# Single edits to a minibinder against a bacterial isomerase

An arginine in a surface loop is the most distinctive residue of the site examined here, on bacterial (4S)-4-hydroxy-5-phosphonooxypentane-2,3-dione isomerase. It lies between a helical surface, bearing alanines and charged side chains, and a strand containing a proline. The binder was an 83-residue miniprotein that met this site mainly through its first helix.

Target sequence: MHTTIVHVHVKPERIDAFIEACRLNHEASIHESGNRRFDVLHSSDDPCRFVLYEAYATAAGAAAHKNTEHYQQWRDTVADMMASPRQGVPYQGLFPKG

Starting binder sequence: QVTYRDASKILDEIEMVMIGLVDVEAEEAAAGGASPASRRKKASLRRKLRALQPLARLAQQELDRQERRAAKRKGLKYVPRNQ

Computed backbone of the complex, before any changes:
């Protein structure tokens, strides 16, 4: 299972807009055939920090996500909300399997 | 001129290179270890990563400069401090 942890740091004044953009992207992404998880996590300690927890059955599915209209809309919408560049870090999902 | 979209596309390329590295590692595990071919693939992807990371930093630095200049134009007029 291909997993990506995306670390996000958002400008304080853009937090609500970022959350709404993530909601739209999440709602579309969970219907992609290879998607296994698409979680949006908000830090309990720093309101400007988020994690996107993305899991796909295959690396090809993870790559295909970046070609979707909903991802590209999210990318373009949130680009000016970033306080620092986001970091998508790939992992091999060991548990759960699948 | 660098846009937010330009910077974000560089980050996409970095993530795609990193996905490729995970794929090669999975191929190596299935084959029972690294091969000269898999080592060459990883070296090529690592070269791409080393090239892209400074570009992402430079793009962010230019966007920060543009924002500072925009804020300065909107920000403070110099006001003499005389009573």
């Amino acid at each position: 299972m291909h997993t990506t942890i995306v670390h996000v740091h958002v400008k304080p004044e853009r937090i609500d807009a970022f959350i709404e953009a993530c909601r739209l992207n999440h709602e579309a992404s969970i219907h992609e055939s290879g998607n296994r998880r698409f979680d949006v996590l908000h830090s309990s300690d720093d309101p400007c920090r988020f994690v996107l927890y993305e899991a796909y059955a295959t690396a090809a599915g993870a790559a295909a996500h970046k070609n979707t209209e909903h991802y590209q809309q999210w990318r373009d919408t949130v680009a000016d909300m970033m306080a620092s560049p986001r970091q998508g870090v790939p992992y091999q999902g060991l548990f759960p399997k699948g | 001129q660098v846009t937010y979209r330009d910077a974000s596309k560089i980050l996409d390329e970095i993530e795609m290179v990193m996905i490729g590295l995970v794929d090669v590692e999975a191929e190596e595990a299935a084959a029972g270890g690294a091969s000269p071919a898999s080592r060459r693939k990883k070296a090529s992807l690592r070269r791409k990563l080393r090239a892209l990371q400074p570009l992402a930093r430079l793009a962010q630095q230019e966007l920060d400069r543009q924002e500072r200049r925009a804020a300065k134009r909107k920000g403070l007029k110099y006001v003499p401090r005389n009573q």

All structures and binding effects described here were computed, and none was measured.

In the starting model, the loop arginine, target R86, formed a salt bridge with binder D12 and a hydrogen bond with binder S8. The binder's first helix ran from target A79 and D80 at one end to target H2 and P90 at the other, while its second helix reached target P85 and K11. Each mutant carried one edit to the binder, made on the highest-ranked design up to that point, the running best, and was compared with it.

## Y4P

Y4P was a predicted winner for binding the target, and it became the running best. Near the start of the first helix, the tyrosine had rested against target A79 and D80, and the proline kept both neighbours. Farther along, binder E15 gained a salt bridge with target R86. Proline is often well accommodated in the first turn of a helix, so it may have steadied this end or let it settle more favourably on the target.

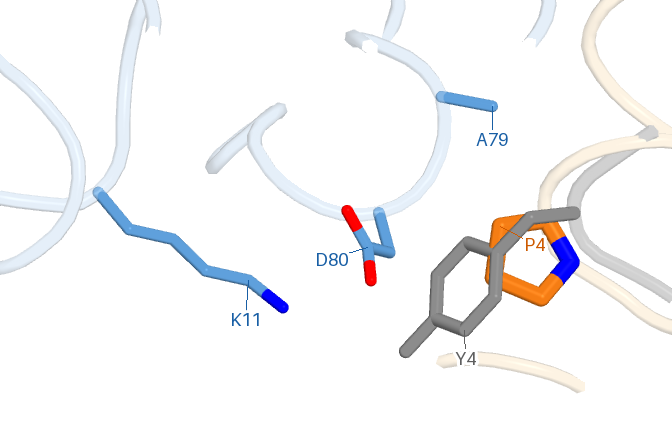
The Y4P edit beside target K11, A79 and D80, with the old side chain in gray, the new one in orange and target residues in blue. Each close-up shows one of several predicted models, with close polar atoms joined by dashes; the description keeps to bonds found in a majority of the models.

## L11F

Carrying L11F, the binder was predicted to interact with the target far more weakly than the running best did. The leucine, in the first helix, had lain against target loop residues P85 and R86, whereas the mutant could not be placed reliably on the target. Phenylalanine is also hydrophobic, which suggests that its larger, rigid ring was the wrong shape for the space beside the loop.

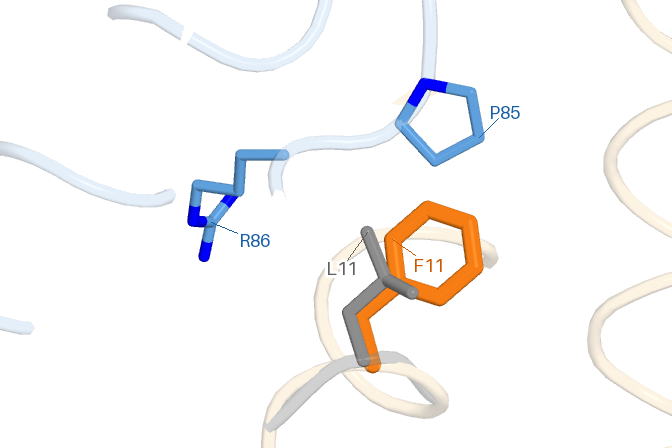
The L11F edit with target P85 and R86.

## R81K

Introduced into this binder, R81K was a neutral change for predicted binding and was not carried forward. The arginine, in a loop near the binder's C-terminus, had no lasting contact with the target. The lysine touched target A83 and S84 and formed a hydrogen bond to the backbone of A83. These additions brought no evident benefit, perhaps because holding a mobile tail in place costs about as much as such contacts return.

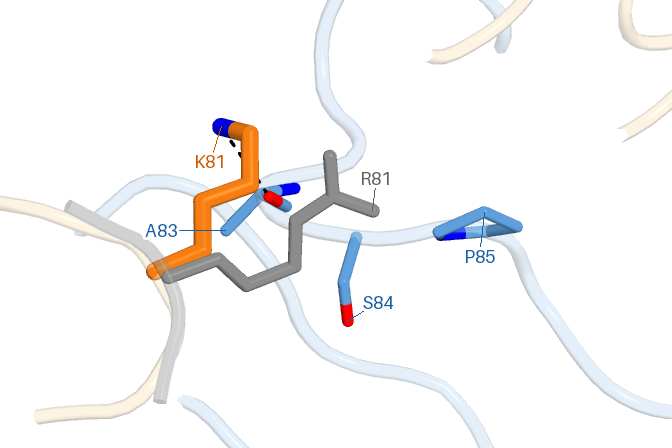
The R81K edit with target A83, S84 and P85.

## L11T

Per the model, L11T impaired recognition of the target, and the leucine was retained. Threonine still reached target R86 but lost the leucine's contact with P85. Binder R81 also came to lie against target A83, close to the like charge of target K11. Taken with L11F, this result suggested that position 11 needs a medium-sized aliphatic side chain, threonine being too short and polar and phenylalanine too bulky.

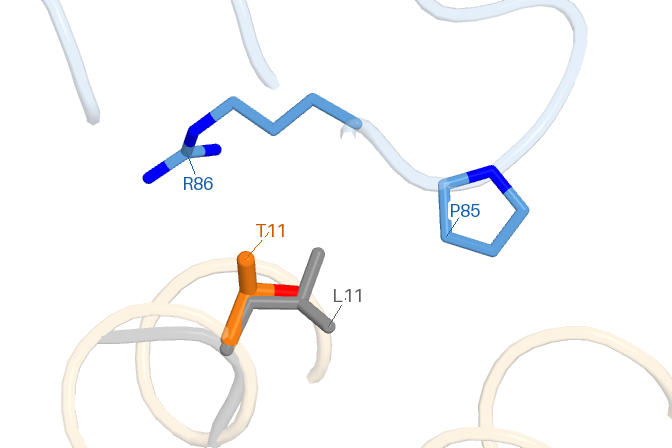
The L11T edit with target P85 and R86.

## K9S

Under K9S, computed binding to the target was far worse. The lysine, in the first helix, had lain alongside target R75 although both are positively charged. Serine removed that apparent repulsion, yet the mutant had no dependable bound arrangement. The lysine's long aliphatic stem, or its greater tendency to form a helix, may have been worth more than the charge penalty.

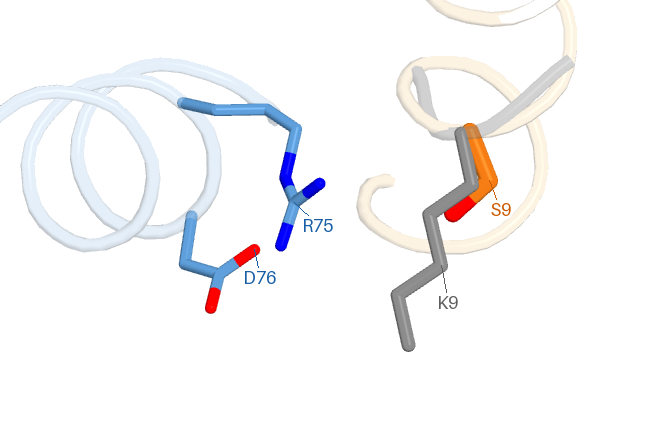
The K9S edit with target R75 and D76.

## D12F

D12F was, by a wide margin, a predicted loser for binding the target. From the middle of the first helix, the aspartate had formed salt bridges with target R75 and R86 and a hydrogen bond with target Y71. With phenylalanine there, the binder's position became uncertain. An uncharged ring can replace none of those polar bonds, and it probably left the target arginines without their shared counter-charge.

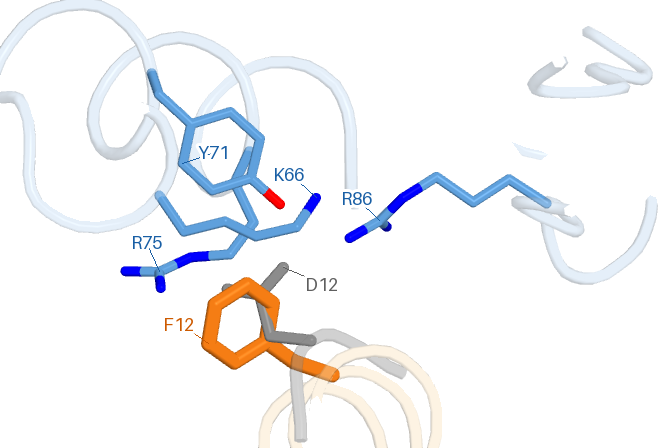
The D12F mutant laid onto the earlier design's pose, with target K66, Y71, R75 and R86.

## D23T

With D23T, the binder formed a modelled interaction weaker than that of the running best. The aspartate, far along the first helix, had sat against target A59, which the threonine only grazed. As in L11T, binder R81 met target A83 and approached the positive charge of target K11. The poorer contact with A59 may explain the decline, although the lost negative charge or the lower helix propensity of threonine could also have contributed.

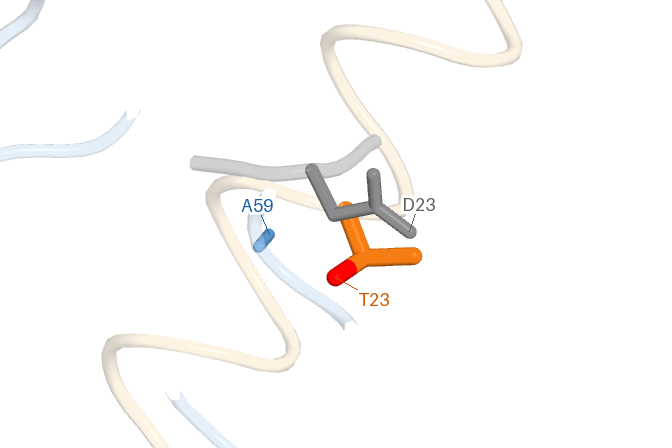
The D23T edit with target A59.

## M18W

In this binder, M18W was a large setback for predicted binding. The methionine, in the first helix, had rested on P90 in a target strand. Tryptophan kept that contact and extended to target V89, so the contacts alone did not explain the loss. One possibility is that the broad indole ring fitted the strand less comfortably than a slender, flexible chain did.

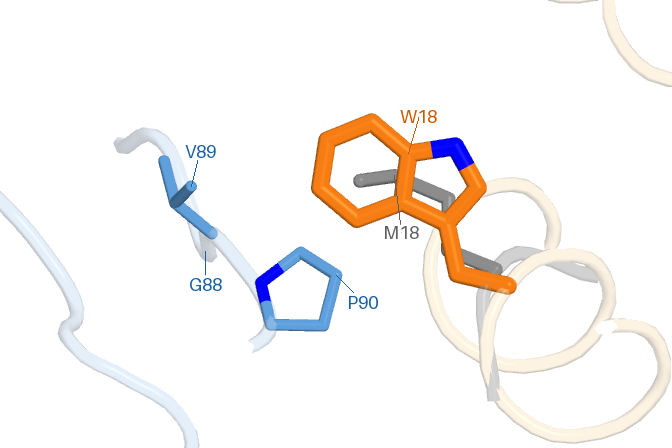
The M18W edit with target G88, V89 and P90.

## E67F

According to the model, E67F severely impaired recognition of the target. The glutamate had linked the binder's second helix to target K11 through a salt bridge, and no trustworthy complex emerged for the mutant. This charge pair may act as an anchor away from the main helix, a role that a hydrophobic ring facing a lysine would fill poorly.

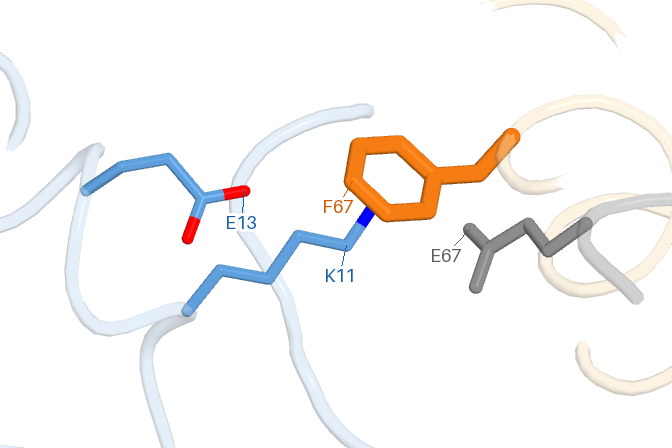
The E67F edit with target K11 and E13.

## R81W

Under R81W, binding to the target was predicted to be worse. The arginine in the binder's tail had held no stable contact, and the tryptophan merely brushed target A83. Changes appeared instead at the main interface, where binder L11 lost contact with target R86, and binder E15 lost both its salt bridge to R86 and its contact with target G88. Since lysine had been tolerated here, a bulky uncharged residue may have disturbed how the whole binder was seated.

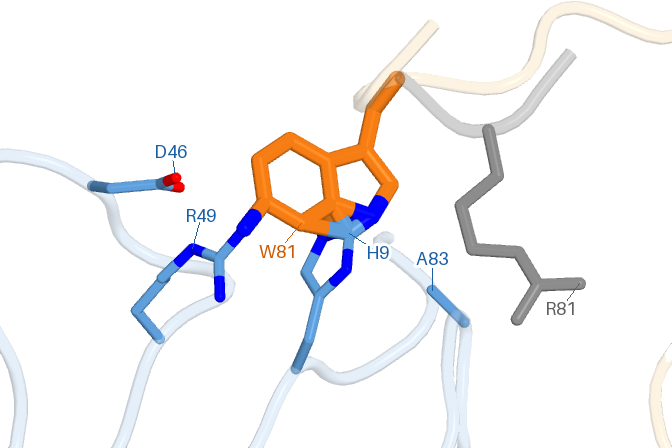
The R81W edit, with the old binder laid onto the new pose, beside target H9, D46, R49 and A83.

## M18I

M18I was a heavy loser in predicted binding. Like methionine, isoleucine touched target P90, but binder E15, a helical turn away, lost its salt bridge with target R86 and its contact with target G88. Both a large aromatic residue and a β-branched one had thus fared badly while still reaching P90. The likely inference is that methionine's unbranched, adaptable chain mattered more than hydrophobicity alone.

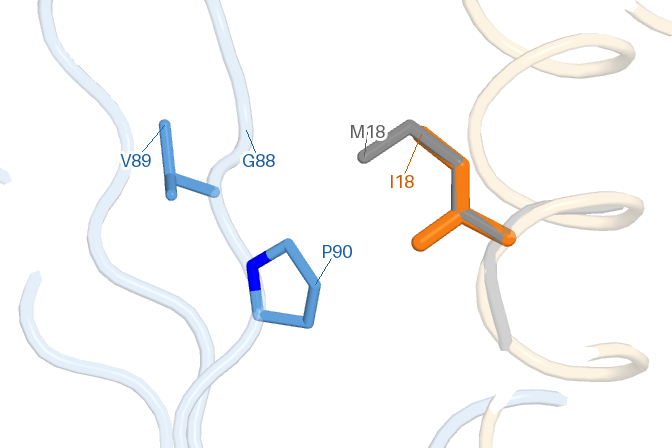
The M18I edit with target G88, V89 and P90.

## E15W

Carrying E15W, the binder was expected to hold the target far more weakly than the running best, which still contained only Y4P. The glutamate, in the first helix, had formed salt bridges with target K66 and R86 and had touched target G88. The tryptophan mutant found no well-defined position on the target. It presumably suffered from losing a negative charge between basic residues, and possibly from the added bulk.

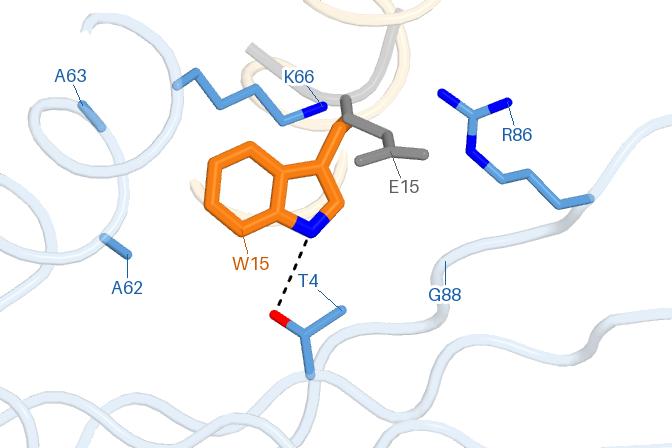
The E15W edit with target T4, A62, A63, K66, R86 and G88.

## M16I

Introduced into the binder, M16I was a large improvement for predicted binding, and Y4P+M16I became the running best. The methionine, in the first helix, had contacted A63 and K66 on a target helix, whereas isoleucine touched only K66. The contacts therefore did not account for the gain. A shorter hydrophobic side chain may have let the helices meet more comfortably, while giving up less freedom of movement on binding.

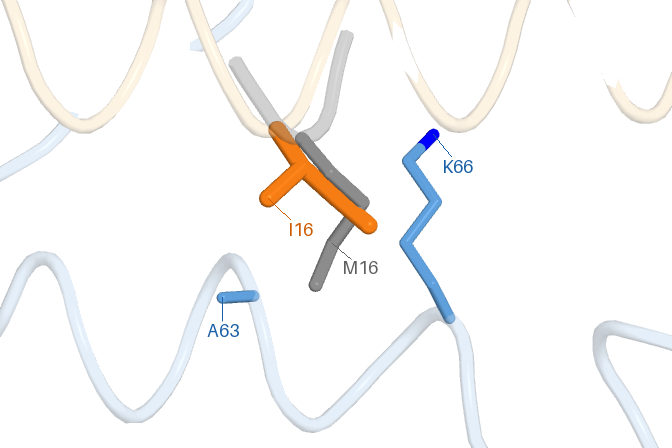
The M16I edit with target A63 and K66.

## E15R

Per the model, E15R greatly impaired recognition of the target, and the glutamate stayed. In the running best, binder E15 lay against target K66 and formed a salt bridge with it. With arginine, the complex could not be modelled with confidence. Reversing the charge would set a cation beside target K66 and near R86. Together with E15W, this pointed to a need for an acidic residue at position 15.

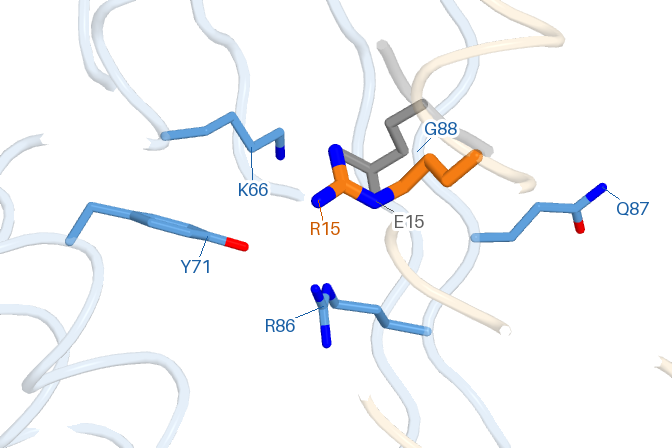
The E15R mutant laid onto the earlier design's pose, with target K66, Y71, R86, Q87 and G88.

## S8A

Under S8A, computed binding to the target was better, and the edit joined Y4P+M16I in the running best. The serine, in the first helix, had touched target R75 and hydrogen-bonded with target R86. Alanine kept only the R75 contact, and binder R5 no longer lay near the like charge of R75. Alanine's strong helix preference and the eased repulsion may have outweighed the lost hydrogen bonding, which is often worth little where water competes for the same groups.

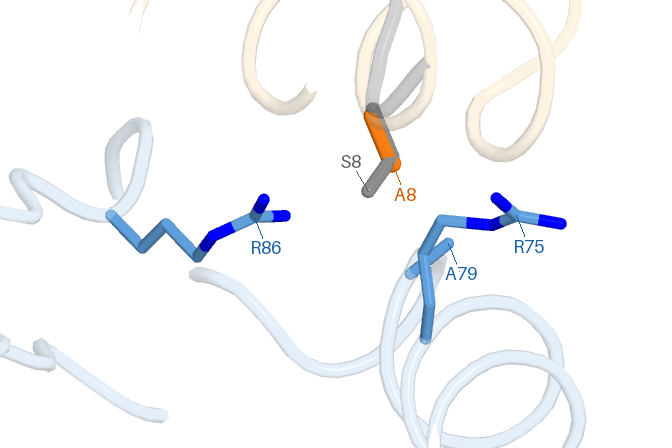
The S8A edit with target R75, A79 and R86.

## K9Y

K9Y was a decisive loser for predicted binding and was not kept. Tyrosine preserved the contact with target R75 and removed the pairing of like charges, but binder L11 lost its contact with target R86, and binder E15 lost its salt bridge to the same residue. A small and a large uncharged replacement had now both done far worse than lysine. Its charge or its flexible, helix-compatible chain may help to position the helix, although the local contacts did not establish how.

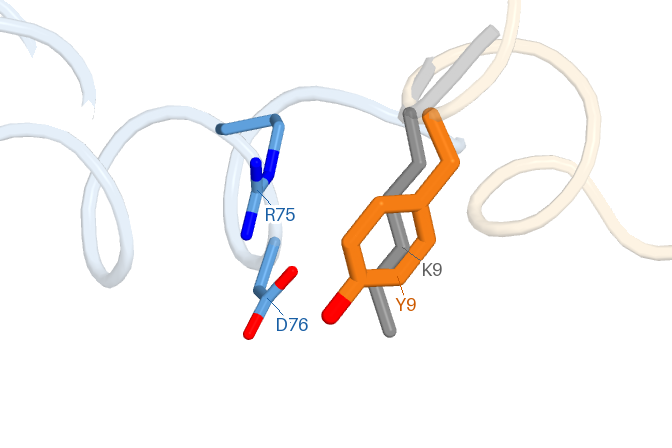
The K9Y edit with target R75 and D76.

## Y4P+S8A+M16I

The best design overall was Y4P+S8A+M16I. Its predicted binding was far better than that of the starting binder, and its interface was modelled with confidence.

Final binder sequence: QVTPRDAAKILDEIEIVMIGLVDVEAEEAAAGGASPASRRKKASLRRKLRALQPLARLAQQELDRQERRAAKRKGLKYVPRNQ

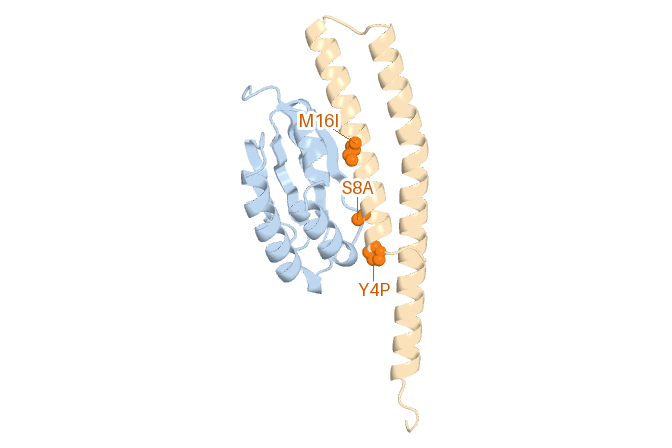
The whole final complex, with the target in pale blue, the binder in pale orange and the side chains changed by Y4P+S8A+M16I as orange spheres.

## What the predictions favor against this target

The predictions favor a helix that presents acidic side chains to the basic centre of the site. Binder D12 pairs with target R75 and R86 and hydrogen-bonds to Y71, while binder E15 pairs with target K66 and R86. From the second helix, binder E67 supplies a counter-charge for target K11.

Around these charges, the preferred hydrophobic shape differs by binder position: leucine at 11 beside target R86, isoleucine at 16 against target K66, and methionine at 18 on target P90. Binder I19, on target A59 and A62, and binder V22, on target P90 and Q92, extend this surface but were not varied. Early in the helix, the predictions favor proline at 4, alanine at 8 and lysine at 9, despite the neighbouring charge of target R75. At the far end they favor aspartate at 23, next to target H2 and A59.

The predictions argue against aromatic replacements at binder positions 9, 11, 12, 15, 18, 67 and 81, and against a positive charge at 15. They also disfavor serine at 9, threonine at 11 or 23, and isoleucine at 18. Added contacts alone did not improve modelled binding, which was best served by compact side chains at 4, 8 and 16 around an intact set of acidic anchors.